Biochemist: We start from a nanobody designed against a bacterial addiction module antidote protein of the HigA family.

Target: MWRTTMVTKTNAYPDVAIHPGEYLTEEIEARGISQKELARRMGRPLNAINEIINGKKSITAETALQLEEVMPEIPARFWLNLETDYQLTRALINKSTKAA

Starting nanobody: QVQLQESGGGLVQPGGSLRLSCAASGFTFNDYAMSWVRQAPGEGREWVSYIFPRSRKTYYADSVKGRFTIARDNVKNTLYLLMDSLKSDDTAVYYCAREAYYSLGGRYLSNLDVWGQGTQVTVSS

In silico complex, binder last:
Amino acid sequence: MWRTTMVTKTNAYPDVAIHPGEYLTEEIEARGISQKELARRMGRPLNAINEIINGKKSITAETALQLEEVMPEIPARFWLNLETDYQLTRALINKSTKAA
Amino acid sequence: QVQLQESGGGLVQPGGSLRLSCAASGFTFNDYAMSWVRQAPGEGREWVSYIFPRSRKTYYADSVKGRFTIARDNVKNTLYLLMDSLKSDDTAVYYCAREAYYSLGGRYLSNLDVWGQGTQVTVSS
Repeated sequence: MWRTTMVTKTNAYPDVAIHPGEYLTEEIEARGISQKELARRMGRPLNAINEIINGKKSITAETALQLEEVMPEIPARFWLNLETDYQLTRALINKSTKAA
Repeated sequence: QVQLQESGGGLVQPGGSLRLSCAASGFTFNDYAMSWVRQAPGEGREWVSYIFPRSRKTYYADSVKGRFTIARDNVKNTLYLLMDSLKSDDTAVYYCAREAYYSLGGRYLSNLDVWGQGTQVTVSS
């Protein structure tokens, strides 16, 4: 069957999910901005920023827009795409583990 | 002109080690995350490892975790893959690839915009 042949290839997807918080950490460290300073610039509680960075909280459209305001060269869509890829990759990993 | 060139492949016995190198030129290497991707004969491409621009975090496919180490030298503009405890299943052409800046990371192979020509690794007794 067409779909089975095209889908059996685990090669199409990585087997590790990277939370967008890892990218956020990389960016603020490169800019010399602390989590506390980022939170202040976004108008958000420090705990909310810490949870995103530690992979405990998703990036919402509101958060992505706030990130774009602080770092205008990185469009909000970049953060949302990372979140979507994270959720999809995680779901695919869980699906292959359960099917086994 | 943007280029990546792998080297260091070869024939090795099971349990052996190899170090792959990838020389980067024509772009600001420090600004890009990098991946290793491999392709075994008759198979699709498999993502192997990923490293952030400033080496803060590294990620590995489950199949290589604990055996392979990705590293980068941002002064020499060179990416490395240290491969230990090699198995026959590791036989493949290994590619280094650059993540497109501000697009998605190496989680989907289509987000890798510049690729090397590859270097062959063969693990056989």

Numbering each chain sequentially, with no antibody scheme, how does the design sit?

Structural biologist: Nothing here comes from an experiment; both the structures and the changes in binding are computed. In CDR2, Phe52 lies against target Ile18, Glu22, Tyr23 and Glu26, Tyr50 hydrogen-bonds to target Tyr23, and Arg54 forms a salt bridge with target Glu26. Framework Trp47 and Asp62 meet the target loop from Pro14 to Val16. In CDR3, Tyr102 touches target Ile74, and Tyr108 rests on target Tyr13, Asp85 and Leu88.

Biochemist: Call the best design so far the template. What does Arg54His + Gly105Trp do in the first round?

Structural biologist: Predicted affinity is about the same, so the template stays. His54 trades the salt bridge for contact with target Ala30, while Trp105 in CDR3 only grazes target Asp85. The pose shifts, which blurs each mutation's contribution.

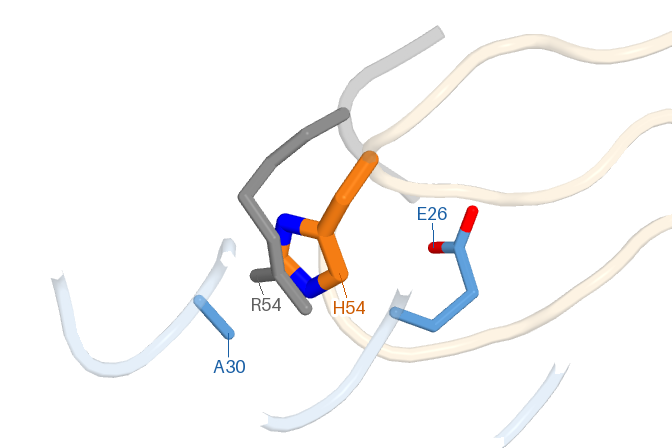
Arg54His near target Glu26 and Ala30, with the old side chain gray, the new one orange and target residues blue. Each close-up shows one of several predicted models, with close polar atoms joined by dashes; only those that persist from model to model count as bonds in the text.

Biochemist: And Phe52Tyr?

Structural biologist: That is expected to reduce affinity. The variant cannot be placed reliably, so I can only infer that the added hydroxyl fits poorly where phenylalanine meets target Ile18 and Tyr23.

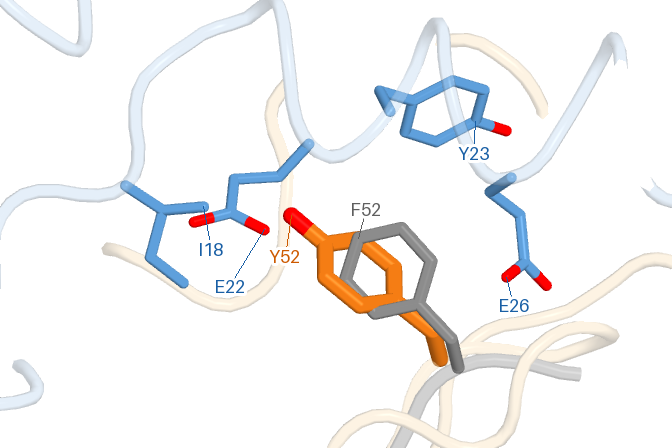
Phe52Tyr with target Ile18, Glu22, Tyr23 and Glu26.

Biochemist: What about Tyr59Ile, further along CDR2?

Structural biologist: Predicted affinity hardly moves. Although the pose shifts, isoleucine covers target Val16 and Ile18 as tyrosine does, suggesting that either can supply the nonpolar surface.

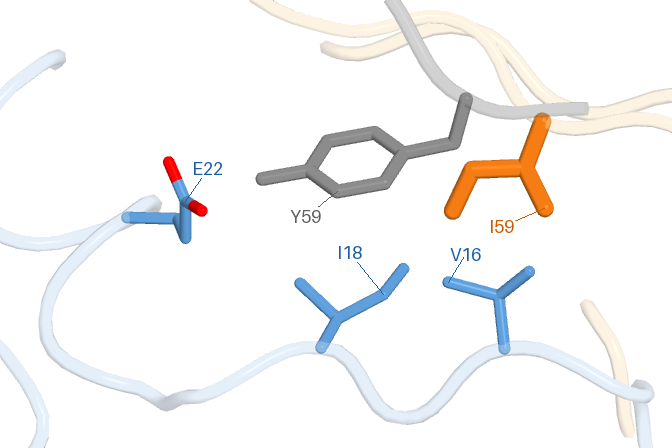
Tyr59Ile with target Val16, Ile18 and Glu22.

Biochemist: How does Arg56Trp + Tyr101Arg fare?

Structural biologist: It brings a large predicted gain and becomes the template. In CDR3, Tyr101 only brushes target Glu27, whereas Arg101 forms a salt bridge with it. In CDR2, position 56 goes from no stable contact to grazing target Glu26. A new charge pair on this acidic helix is a plausible cause, but neither mutation is tested alone.

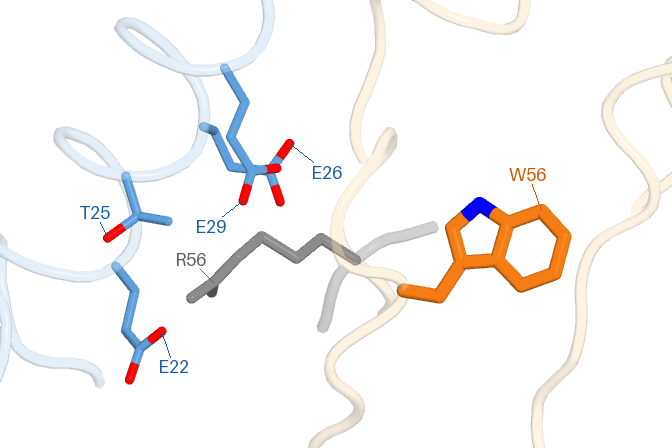
Arg56Trp with target Glu22, Thr25, Glu26 and Glu29.

Biochemist: On that template, what does Arg107Thr do?

Structural biologist: It leaves predicted affinity much as it is and is not kept. This CDR3 position exchanges a backbone hydrogen bond to target Asp85 for packing against target Tyr13, perhaps an even trade.

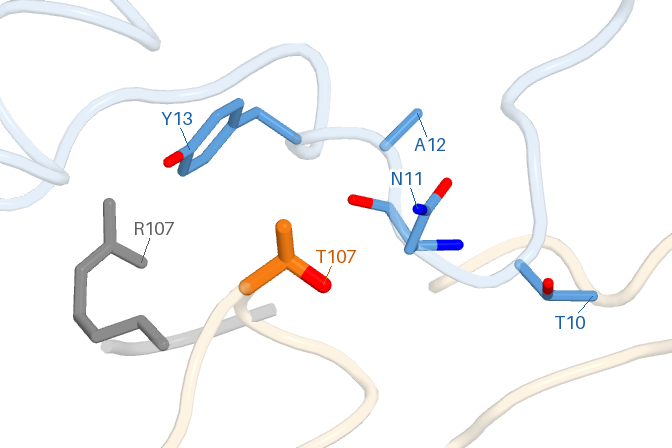
Arg107Thr near target Thr10 to Tyr13, with the old binder laid onto the new pose.

Biochemist: And Pro53Arg in CDR2?

Structural biologist: No real change in affinity is expected. Arginine keeps proline's contact with target Glu26, adding a backbone hydrogen bond there and a salt bridge to target Glu27. However, binder Tyr50 loses its hydrogen bond to target Tyr23, which may cancel the benefit.

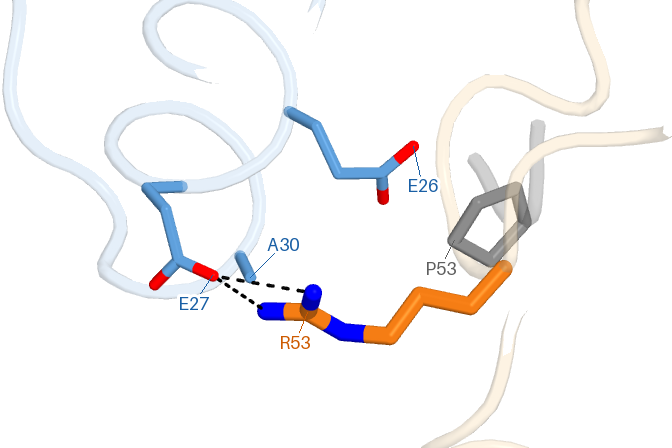
Pro53Arg with target Glu26, Glu27 and Ala30.

Biochemist: What comes of Phe52Lys + Tyr108Trp?

Structural biologist: Predicted affinity is far lower. Lys52 pairs with target Glu26 but abandons target Ile18 and Tyr23, and binder Arg54 and Ser55 lose their hydrogen bonds to that glutamate. Trp108 keeps target Pro14 and adds Ile18. A salt bridge seems a poor substitute for the ring's packing, though either mutation could contribute.

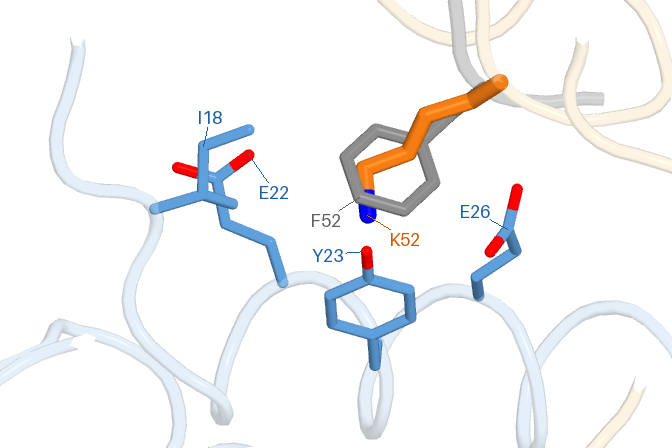
Phe52Lys with target Ile18, Glu22, Tyr23 and Glu26.

Biochemist: How does the round with Ser55Asp go?

Structural biologist: It gives a predicted loss. In CDR2, Ser55 hydrogen-bonds to target Glu26, while aspartate makes no lasting contact, probably because the two negative charges repel. Binder Arg54 regains its salt bridge to that glutamate but loses its backbone hydrogen bond.

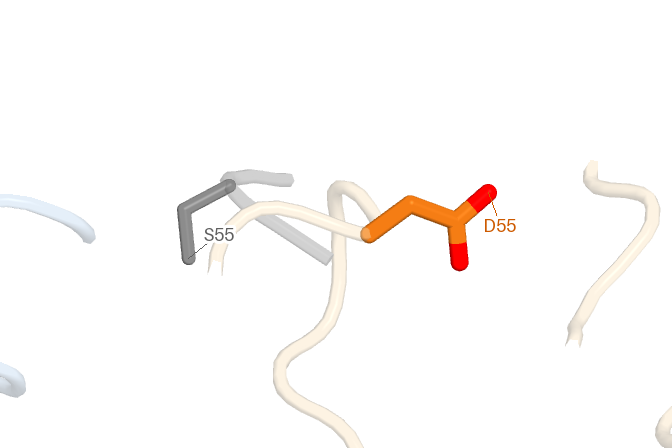
Ser55Asp, with the old binder laid onto the new pose.

Biochemist: What about Phe52Trp + Tyr59Ile?

Structural biologist: The pair is expected to reduce affinity sharply. Trp52 touches the same target residues as phenylalanine, but binder Tyr50 comes off target Ile18. Ile59 lacks the hydrogen bond that Tyr59 makes to target Glu22 in this template. Since Tyr59Ile alone is neutral on the starting design, I suspect the bulkier ring, although the backgrounds differ.

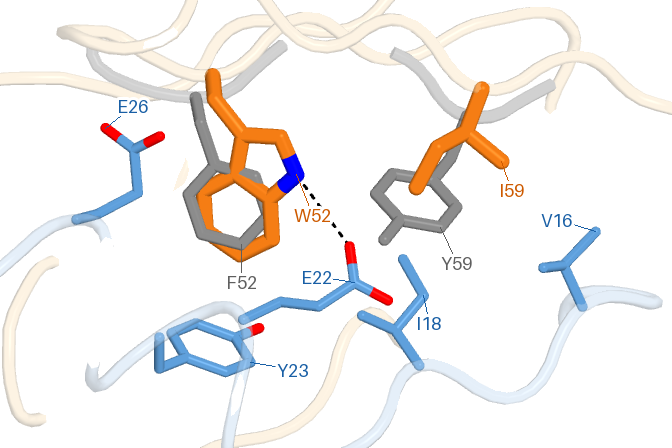
Phe52Trp + Tyr59Ile with target Val16, Ile18, Glu22, Tyr23 and Glu26.

Biochemist: And Gly105Ser in CDR3?

Structural biologist: Predicted affinity is higher, making this the new template. Glycine skims target Asp85 and serine has no consistent partner here, so the contacts do not explain it. Serine might restrain a flexible loop.

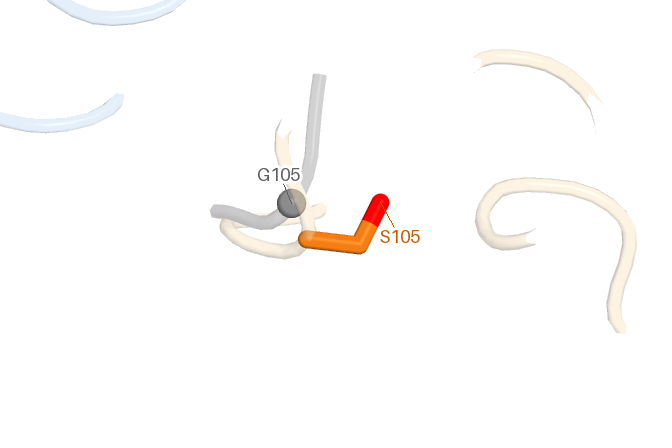
Close-up of Gly105Ser.

Biochemist: What does Ser103Ile do in the same loop?

Structural biologist: It lowers predicted affinity. Both residues merely graze target Phe78, so the larger hydrophobic side chain adds little packing. Binder Glu99 gains a hydrogen bond to target Tyr23, and the loss has no evident cause.

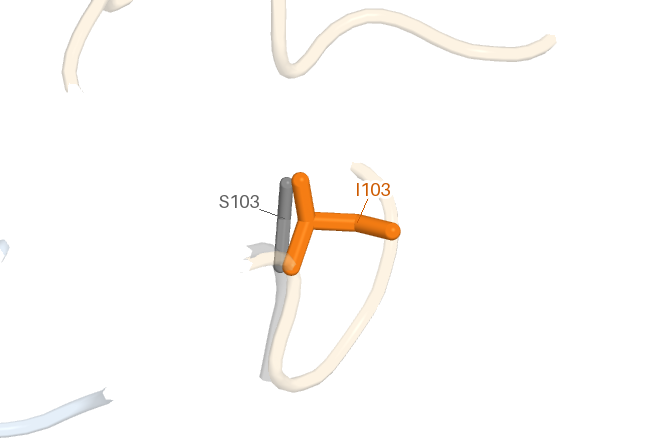
Close-up of Ser103Ile.

Biochemist: How about Phe52Leu + Tyr102Ile?

Structural biologist: The predicted loss is large. In the template, Phe52 sits on its patch around target Tyr23, while Tyr102 hydrogen-bonds to target Glu27 and lies against target Ile74 and Phe78. Branched aliphatic side chains may not replace those flat rings, but no trustworthy pose shows what happens.

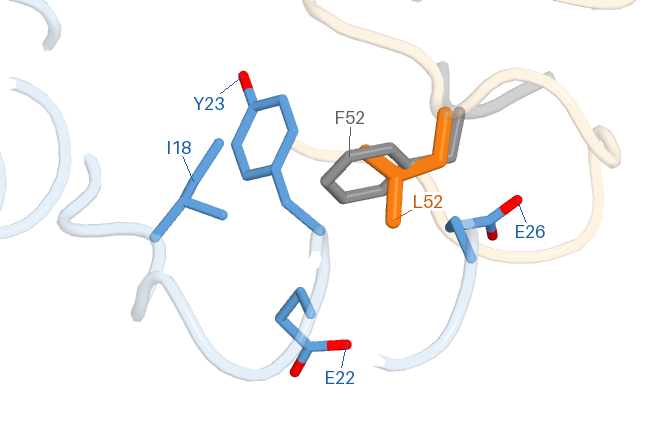
Phe52Leu with target Ile18, Glu22, Tyr23 and Glu26.

Biochemist: And Pro53His + Tyr108Gly?

Structural biologist: Predicted affinity is lower. His53 adds hydrogen bonds to target Glu26, but Gly108 has no ring to lay against target Pro14 and only skims that loop. Lost packing, or a looser backbone at either position, may outweigh the new bonds.

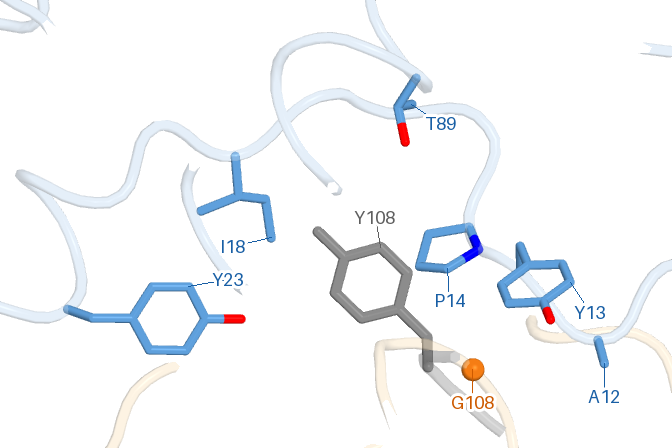
Tyr108Gly with target residues including Ala12, Tyr13 and Pro14.

Biochemist: What happens with Arg54Lys + Ser103Arg?

Structural biologist: Together they are expected to reduce affinity. Lys54 preserves the backbone hydrogen bond to target Glu26 and the contact with target Ala30, and Arg103, like serine, hardly reaches target Phe78. Contacts even form elsewhere, so the interface offers no clear explanation.

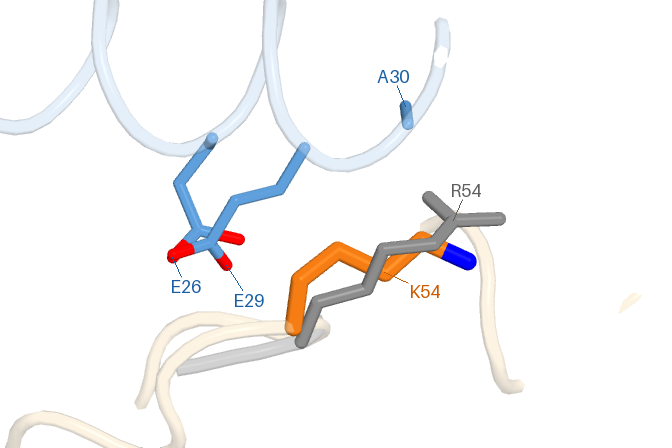
Arg54Lys with target Glu26, Glu29 and Ala30.

Biochemist: What about the round with Phe52Asp + Pro53Met?

Structural biologist: Predicted affinity falls steeply. The pose is too uncertain to read, but aspartate would remove the ring and put a negative charge near target Glu22 and Glu26, a likely mismatch. Replacing proline may add to the cost.

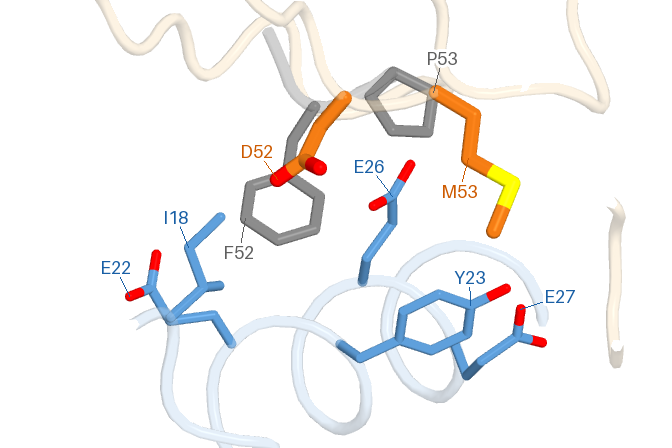
Phe52Asp + Pro53Met with target Ile18, Glu22, Tyr23, Glu26 and Glu27.

Biochemist: And Ala33Thr + Lys57Arg?

Structural biologist: That is a large predicted loss, which the contacts leave unexplained. Position 33 in CDR1 has no stable target contact either way, and Arg57 in CDR2 keeps lysine's packing and salt bridge with target Glu22.

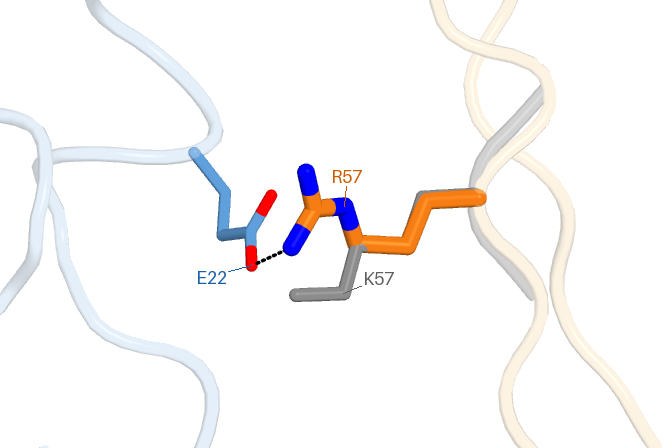
Lys57Arg with target Glu22.

Biochemist: How does Trp56Gly + Arg107Gly turn out?

Structural biologist: It is expected to enhance affinity, and both mutations enter the template. Position 56 still only brushes target Glu26. Where Arg107 grazes target Asn11 and Ala12, Gly107 makes a backbone hydrogen bond to that asparagine, and binder Glu99 now rests against target Tyr13. Shedding bulk may let CDR3 settle closer, though the two effects cannot be separated.

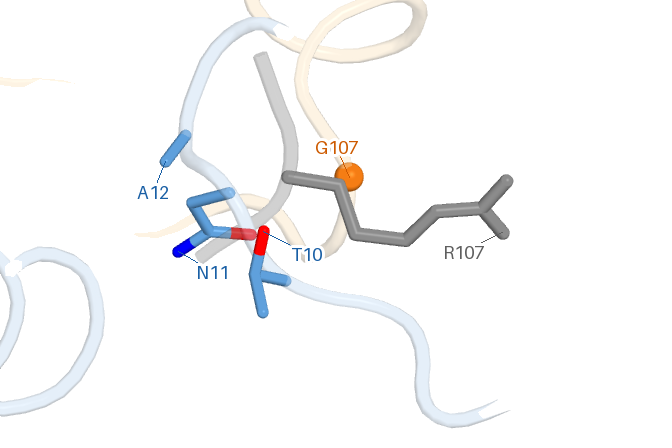
Arg107Gly with target Thr10, Asn11 and Ala12.

Biochemist: What about Tyr50Arg + Tyr102Thr?

Structural biologist: Predicted affinity is much lower. Arg50 retains target Ile18 and the hydrogen bond to target Tyr23 but loses target Tyr13. Thr102 gives up target Glu27 and Ile74 and scarcely meets Phe78. The pose shifts, and binder Trp47 and Glu99 also leave target Tyr13, so one or both rings probably help orient the nanobody.

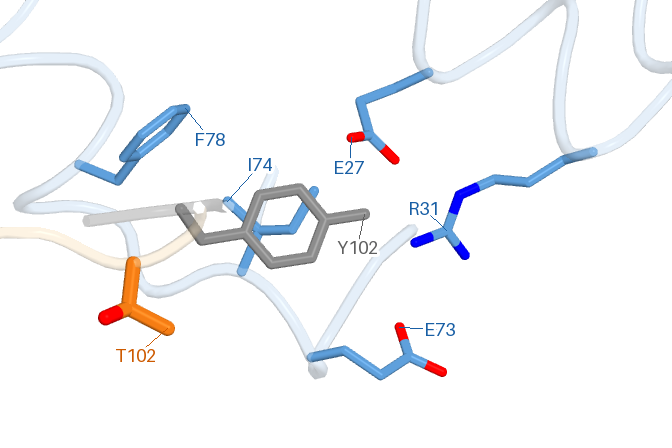
Tyr102Thr with target Glu27, Arg31, Glu73, Ile74 and Phe78.

Biochemist: And Tyr102Val alone?

Structural biologist: It causes a large predicted loss. Valine maintains none of tyrosine's contacts, the pose shifts, and binder Leu104 comes away from target Phe78. This isolates position 102, where valine apparently lacks the reach and the hydroxyl to link the target's hydrophobic patch with its Glu27.

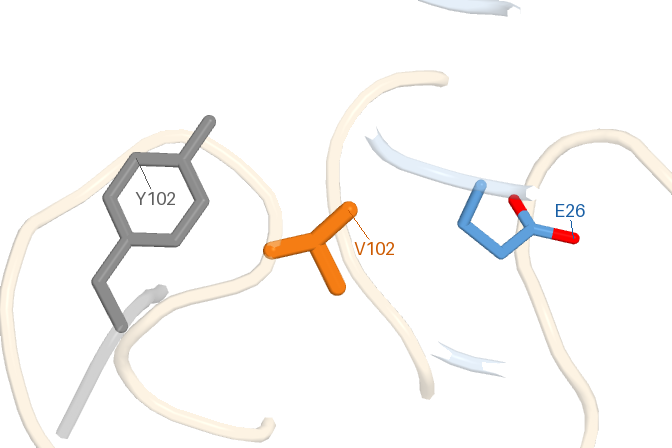
Tyr102Val near target Glu26, with the old binder laid onto the new pose.

Biochemist: Which design ranks best overall?

Structural biologist: The one carrying Arg56Gly + Tyr101Arg + Gly105Ser + Arg107Gly, whose predicted affinity is far higher than the starting design's. Its interface is modelled with confidence, and both Ser105 and Gly107 make backbone hydrogen bonds to target Asn11.

Final nanobody: QVQLQESGGGLVQPGGSLRLSCAASGFTFNDYAMSWVRQAPGEGREWVSYIFPRSGKTYYADSVKGRFTIARDNVKNTLYLLMDSLKSDDTAVYYCAREARYSLSGGYLSNLDVWGQGTQVTVSS

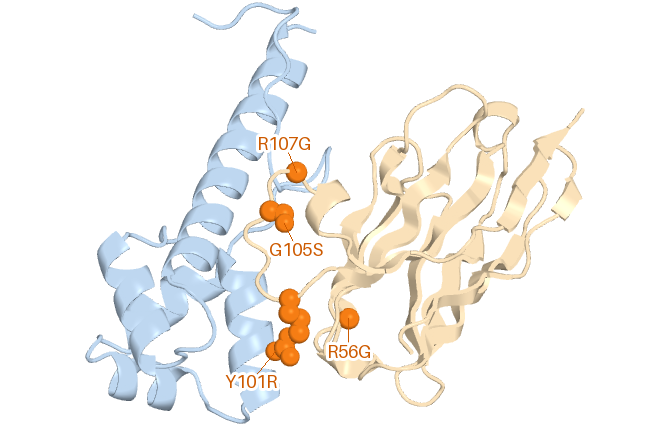
The final complex, with the target pale blue, the binder pale orange and side chains that differ from the start as orange spheres.

Biochemist: So what does this target want from a binder?

Structural biologist: The predictions favor two aromatic anchors: Phe52 against target Ile18 and Tyr23, and Tyr102 spanning target Glu27, Ile74 and Phe78. Binder Trp47, Tyr50, Tyr59 and Tyr108 cover the target loop from Tyr13 to Ile18, with isoleucine tolerated at 59 in the starting design. The acidic helix suits positive charges and hydrogen-bond donors, with binder Lys57, Ser55 and Arg101 facing target Glu22, Glu26 and Glu27, respectively. Small residues serve well at binder positions 56, 105 and 107.

On the binder, the predictions argue against replacing Phe52, even with another aromatic, shortening Tyr102, putting an acid at 55 or adding bulk at 103. An extra salt bridge or hydrogen bond appears to offer little when it displaces contacts already in place.